Biochemist: The target is a NUDIX domain-containing protein from Desulfobacterales, possibly just one domain of it.

Target sequence: MNAMAPFDVDFAREMIRTTAHPDSGGDHLKKASVFMLMRTPETDPTILAILKADNKGYPWANQVAFPGGHQDPVDPSSLSTAYRELEEETGILPDQVDLIGSLGHFQTIKSTEIEAFFGIWHGEEEEVVYDTSEIARIVMIPLGEVVKTHHEKAYSGRVPGWDELLYPVEDMAVWGATARIFHYFTELLLV

Starting minibinder: MSSFEEFMEELEEIKKMAKEDKEEVRKKLRKLFLRVVKDTSLSPDEKNILKKEMKDLFFEVIIEN

This is the structural model for those sequences.
Amino acid sequence: MNAMAPFDVDFAREMIRTTAHPDSGGDHLKKASVFMLMRTPETDPTILAILKADNKGYPWANQVAFPGGHQDPVDPSSLSTAYRELEEETGILPDQVDLIGSLGHFQTIKSTEIEAFFGIWHGEEEEVVYDTSEIARIVMIPLGEVVKTHHEKAYSGRVPGWDELLYPVEDMAVWGATARIFHYFTELLLV
Amino acid sequence: MSSFEEFMEELEEIKKMAKEDKEEVRKKLRKLFLRVVKDTSLSPDEKNILKKEMKDLFFEVIIEN
Repeated sequence: MNAMAPFDVDFAREMIRTTAHPDSGGDHLKKASVFMLMRTPETDPTILAILKADNKGYPWANQVAFPGGHQDPVDPSSLSTAYRELEEETGILPDQVDLIGSLGHFQTIKSTEIEAFFGIWHGEEEEVVYDTSEIARIVMIPLGEVVKTHHEKAYSGRVPGWDELLYPVEDMAVWGATARIFHYFTELLLV
Repeated sequence: MSSFEEFMEELEEIKKMAKEDKEEVRKKLRKLFLRVVKDTSLSPDEKNILKKEMKDLFFEVIIEN
């Protein structure tokens, strides 16, 4: 039995609508967008993530991220960036996603600002089509694993430091800005 | 009684039912959480205390059991 199921999408929509999310740090930051997608909210709430290919002699191949990337000059908005990168990296189309809303802005150590969007994806993992020059593999993260770590590491009610905040996933880890987004999501929505 | 004390009393009532009906506890926690977030009289510190208490109860009752 999955204790995280069902994930209450109506509650999540209302919370996102009524919350003042983290503000942008300003125009000087390089802009990126990511899409945090949940599958099967009713039965097995699971977050879609990717392990990006890193062909530059990587020492941190176990880093996991949401689909996303930098804003392109042709993108009319940060949301457009999120949808474009999602399709490029996973083949997932906008009409397969119920957009819930923005989780706000998260700055990386390297002066990049990420706007994170949350939505429900209605597809199956087998439907993902990705470019192996960009993506090493798809990672499906059960929401219960995130919550378990969040509780065990005593992350509730505070913002852990960059070096402390880490969510193990399989033999990999979520850290950095991706971990900050998971932390915020958990603090905001998981009750 | 202050708004903070009123919310704490509601949370204590939810804690009392935790052994009996987990699904009802989840529903009540979500409603209370949303009311705390929307409340205009609580200080940021008071909201953080209440949110943490509700998060702890969620894990203790709903995830671990």

Where is the site?

Structural biologist: It spans target helices around M15, V147 and E187, plus nearby loops and both chain ends. The binder faces it with helices 2 and 3. All structures and binding outcomes here are computed predictions, not laboratory measurements. Each variant is compared with its parent, the best design so far.

Biochemist: Binder R30, in helix 2, lies against target D8 and F11 and forms a salt bridge with D8. What does R30E do?

Structural biologist: It scores far below the parent, with no reliable placement on the target. Glutamate probably turns attraction to D8 into repulsion.

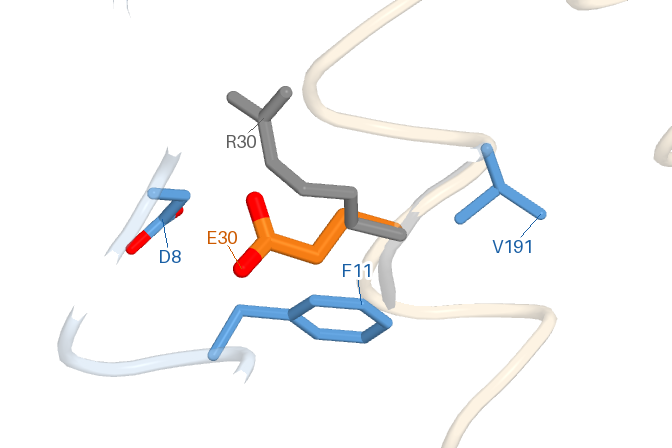
R30E overlaid on the parent's pose near target D8, F11 and V191, with the old side chain gray, the new orange and target residues blue. Each close-up shows one of several predicted models, with close polar atoms joined by dashes; the text follows the consensus of the predictions, so the two can differ.

Biochemist: In helix 3, F59 touches target V147 and H151. What about F59T?

Structural biologist: That is predicted to be deleterious, and the binding mode becomes uncertain. Threonine is likely too small and polar to cover this patch.

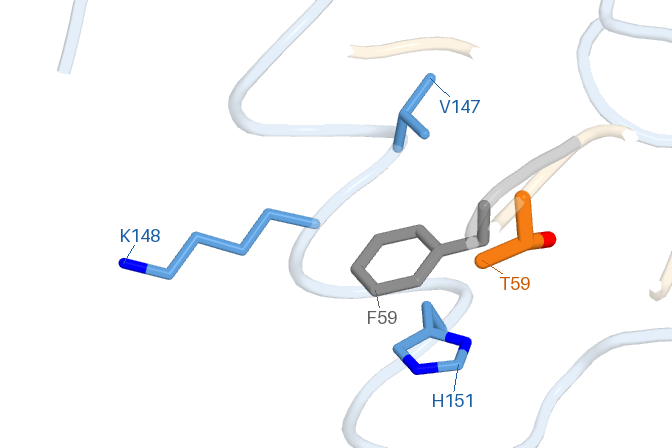
F59T with target V147, K148 and H151.

Biochemist: And R30M, back beside target D8 and F11?

Structural biologist: It is far inferior by the score, and no convincing complex emerges. Methionine is long but uncharged, which suggests that nonpolar contact alone cannot replace arginine.

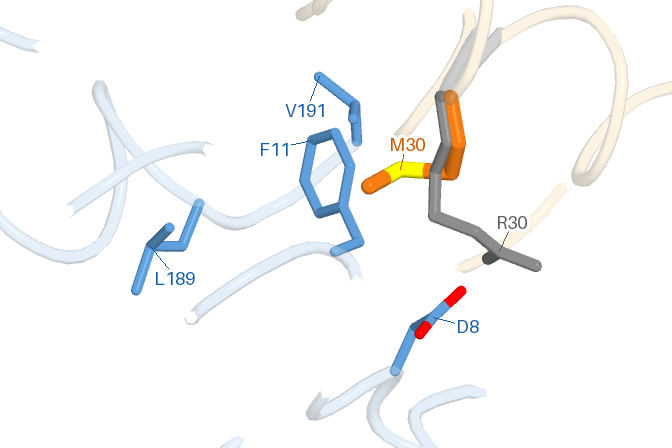
R30M overlaid on the parent's pose near target D8, F11, L189 and V191.

Biochemist: L34, in helix 2, rests on target E14 and M15. How does L34N fare?

Structural biologist: It scores below the parent and cannot be placed reliably. A polar amide presumably suits the greasy M15 side chain poorly.

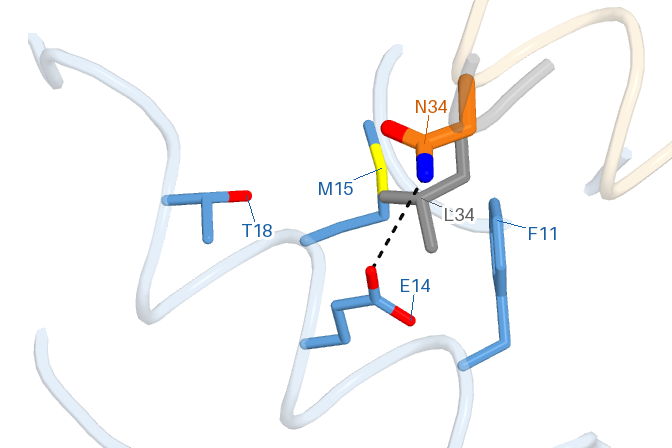
L34N with target F11, E14, M15 and T18.

Biochemist: One turn along, K38 makes a salt bridge with target E14, touches T18 and sits near the positive R17. What happens with K38H?

Structural biologist: The change is predicted to be beneficial and is carried forward. Histidine gives up the salt bridge but hydrogen-bonds to T18 while resting against it. That bond may help, as may reduced repulsion from R17.

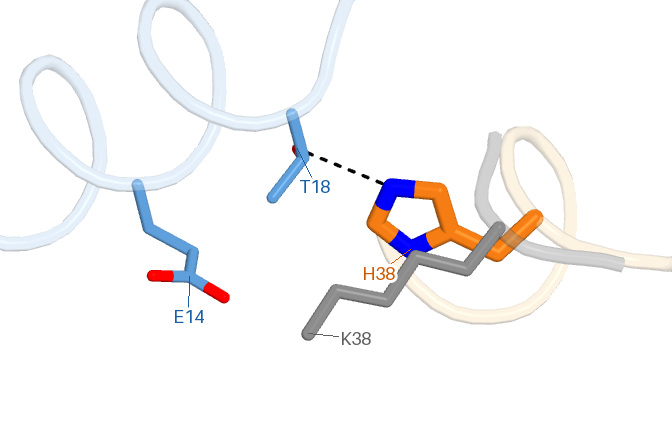
K38H with target E14 and T18.

Biochemist: What about F59L, at the ring that meets target V147 and H151?

Structural biologist: It scores far below the parent, leaving no dependable pose. Taken with threonine, this suggests the patch needs a broad aromatic face beyond simple hydrophobicity.

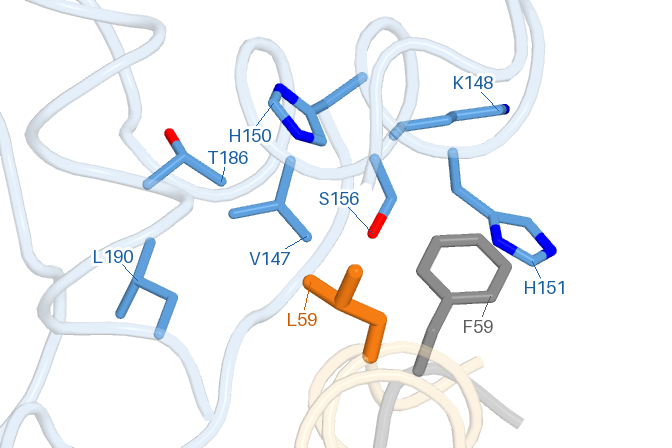
F59L with surrounding target residues, including V147, K148 and H151.

Biochemist: R26, in helix 2, hydrogen-bonds to the target backbone at A5 and P6. And R26H?

Structural biologist: It is inferior by the score. Histidine bonds to the backbone of target V191 instead. Its shorter reach may matter, but other contacts shift too, so the cause is unclear.

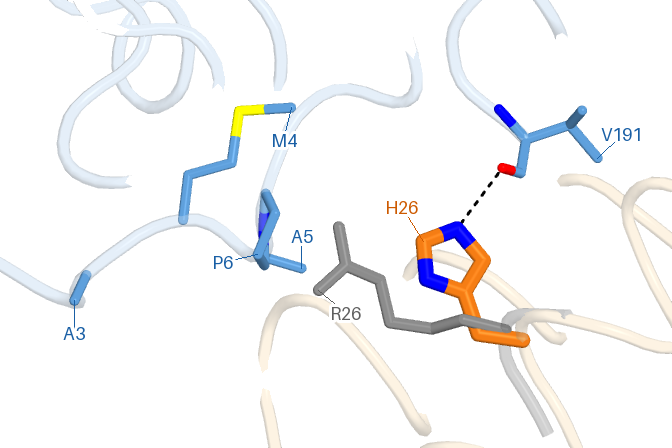
R26H with target A3, M4, A5, P6 and V191.

Biochemist: Binder L34 now touches target F11 and M15. What does L34F give?

Structural biologist: This variant scores above the parent and replaces it. The ring lies against target E14 and M15. A larger nonpolar surface probably covers that helix better, consistent with the asparagine result.

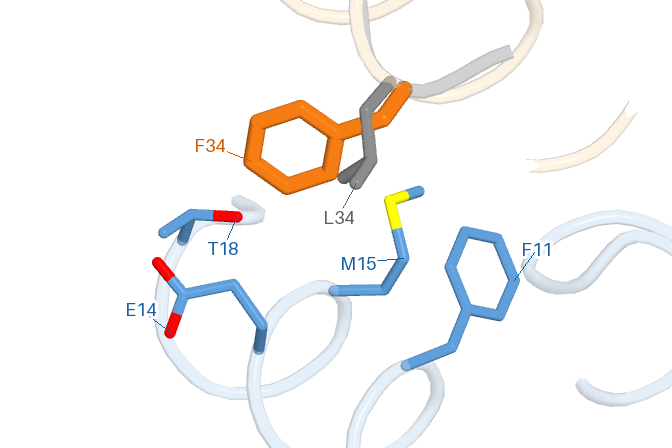
L34F with target F11, E14, M15 and T18.

Biochemist: N65, at the binder's tail, has no persistent target contact. Does N65S matter?

Structural biologist: It is predicted to be neutral, so N65 stays. Serine finds no lasting partner either, which likely explains the result.

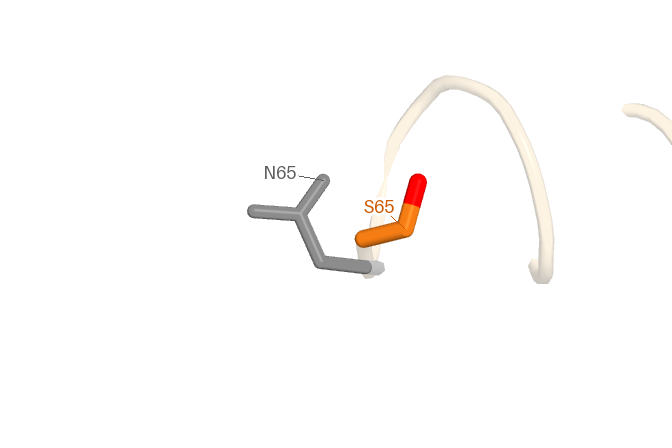
N65S, with no target residue near enough to draw.

Biochemist: Binder R30 currently leans on target D8, F11 and L190. How about R30N?

Structural biologist: That is predicted to be strongly deleterious, with the pose unresolved. Acidic, nonpolar and short polar replacements all fall short, so arginine's combination of reach and positive charge seems important.

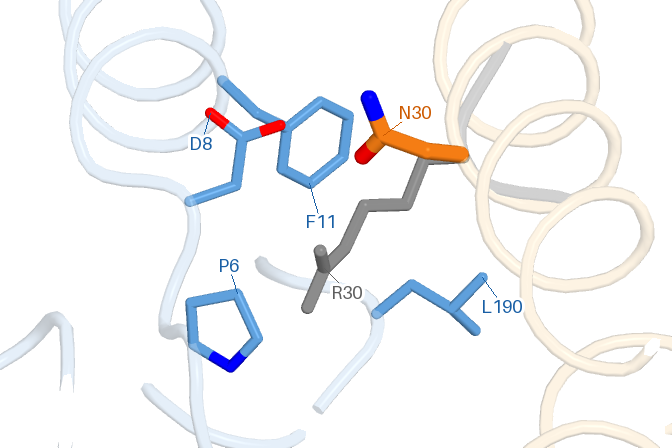
R30N overlaid on the parent's pose near target P6, D8, F11 and L190.

Biochemist: K55, in helix 3, hydrogen-bonds to the target backbone at T186, E187 and L189, and touches E187 and L190. What follows from K55F?

Structural biologist: The variant is superior by the score and becomes the parent. Those hydrogen bonds go, but the ring nestles among target V147, H150, H151, S156 and L190. Binder K52 also gains contact with S156, and binder F58 shifts from target L190 to M4. Burying the ring plausibly outweighs the lost bonds.

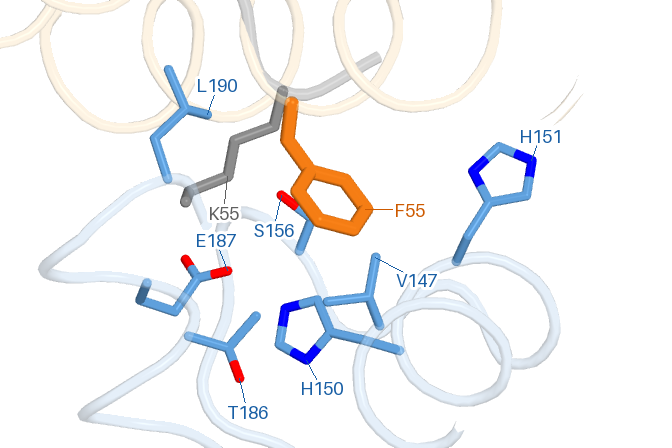
K55F with target V147, H150, H151, S156, T186, E187 and L190.

Biochemist: K51, in the same helix, only grazes target S156 and E187. What about K51E?

Structural biologist: It scores far below the parent, without a trustworthy pose. Such light contacts do not explain so large a drop, though repulsion from E187 is possible.

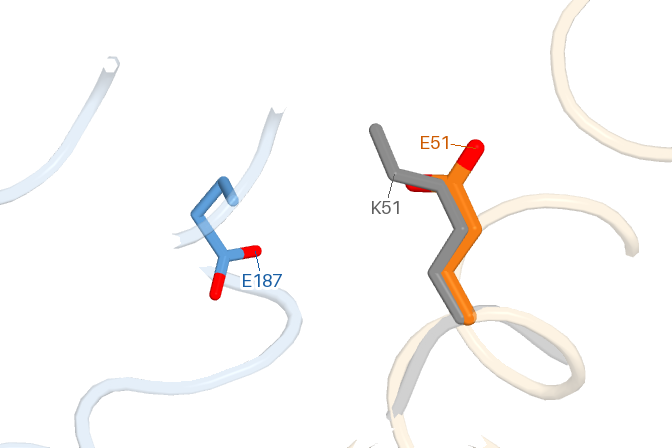
K51E overlaid on the parent's pose near target E187.

Biochemist: Binder H38 rests on target T18, hydrogen-bonding to its side chain and backbone. How does H38L compare?

Structural biologist: It is predicted to be deleterious. Leucine merely brushes T18 and cannot make those bonds, supporting the idea that they underlie histidine's advantage.

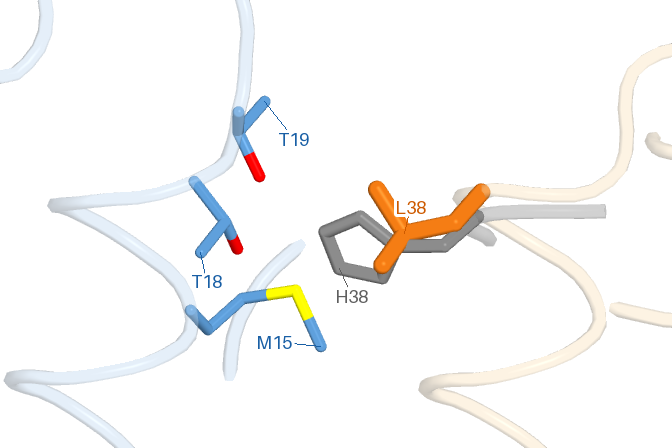
H38L with target M15, T18 and T19.

Biochemist: F33, in helix 2, sits against target M15, L188 and L190. And F33H?

Structural biologist: It scores above the parent and is kept. Histidine hydrogen-bonds to the backbone of target L188 and touches V191. Binder R30 also reaches V191, while target L190 trades binder F55 for F58. A polar ring may fit here because it satisfies a backbone group while retaining some packing.

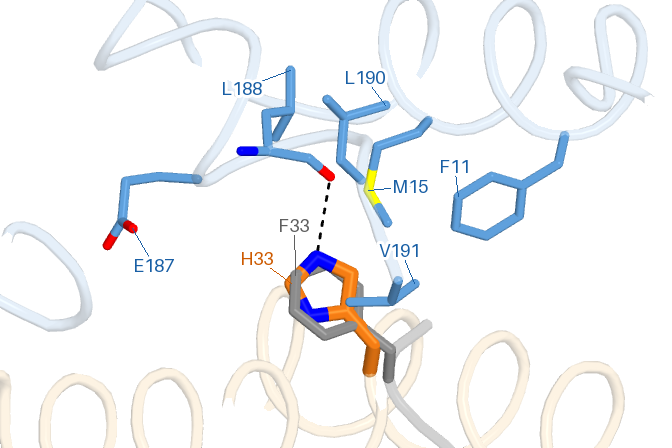
F33H with target F11, M15, E187, L188, L190 and V191.

Biochemist: L11, in binder helix 1, makes no sustained contact with the target. What does L11I do?

Structural biologist: It scores about level with the parent, which is retained. Isoleucine also stays off the interface, and the similar side chain probably disturbs little.

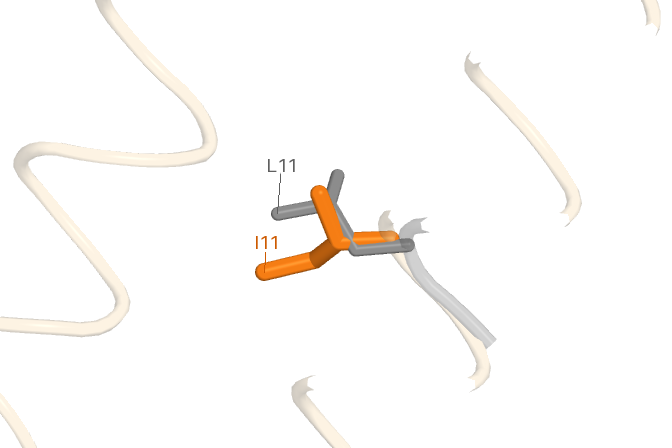
L11I, with no target residue near enough to draw.

Biochemist: Which design is best overall?

Structural biologist: The one carrying F33H/L34F/K38H/K55F. It scores far above the start, and its interface is predicted with confidence.

Final sequence: MSSFEEFMEELEEIKKMAKEDKEEVRKKLRKLHFRVVHDTSLSPDEKNILKKEMFDLFFEVIIEN

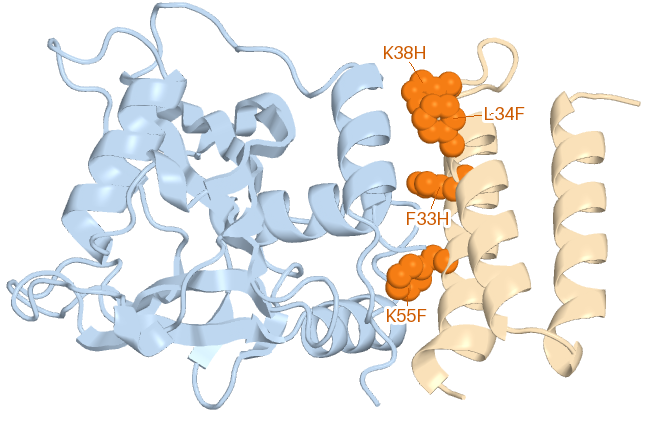
The final complex, with the target pale blue, the binder pale orange and side chains that differ from the start as orange spheres.

Biochemist: So what does this target want from a binder?

Structural biologist: The predictions favor aromatic packing alongside well-placed polar groups. On binder helix 2, that means arginine at 30 for target D8 and F11, phenylalanine at 34 over target F11, E14 and M15, and histidines at 33 and 38 to hydrogen-bond with the target's L188 backbone and T18, respectively. Arginine is also preferred to histidine at 26. On helix 3, they favor phenylalanines at 55 and 59 against the target patch around V147 and H151. Binder V37, F58 and I63 add nonpolar contacts, though no variant tests them.

The predictions argue against replacing R30, shrinking F59, or putting a small polar residue at 34 or leucine at 38. They also disfavor glutamate at binder positions 30 and 51, next to the target's acidic D8 and E187.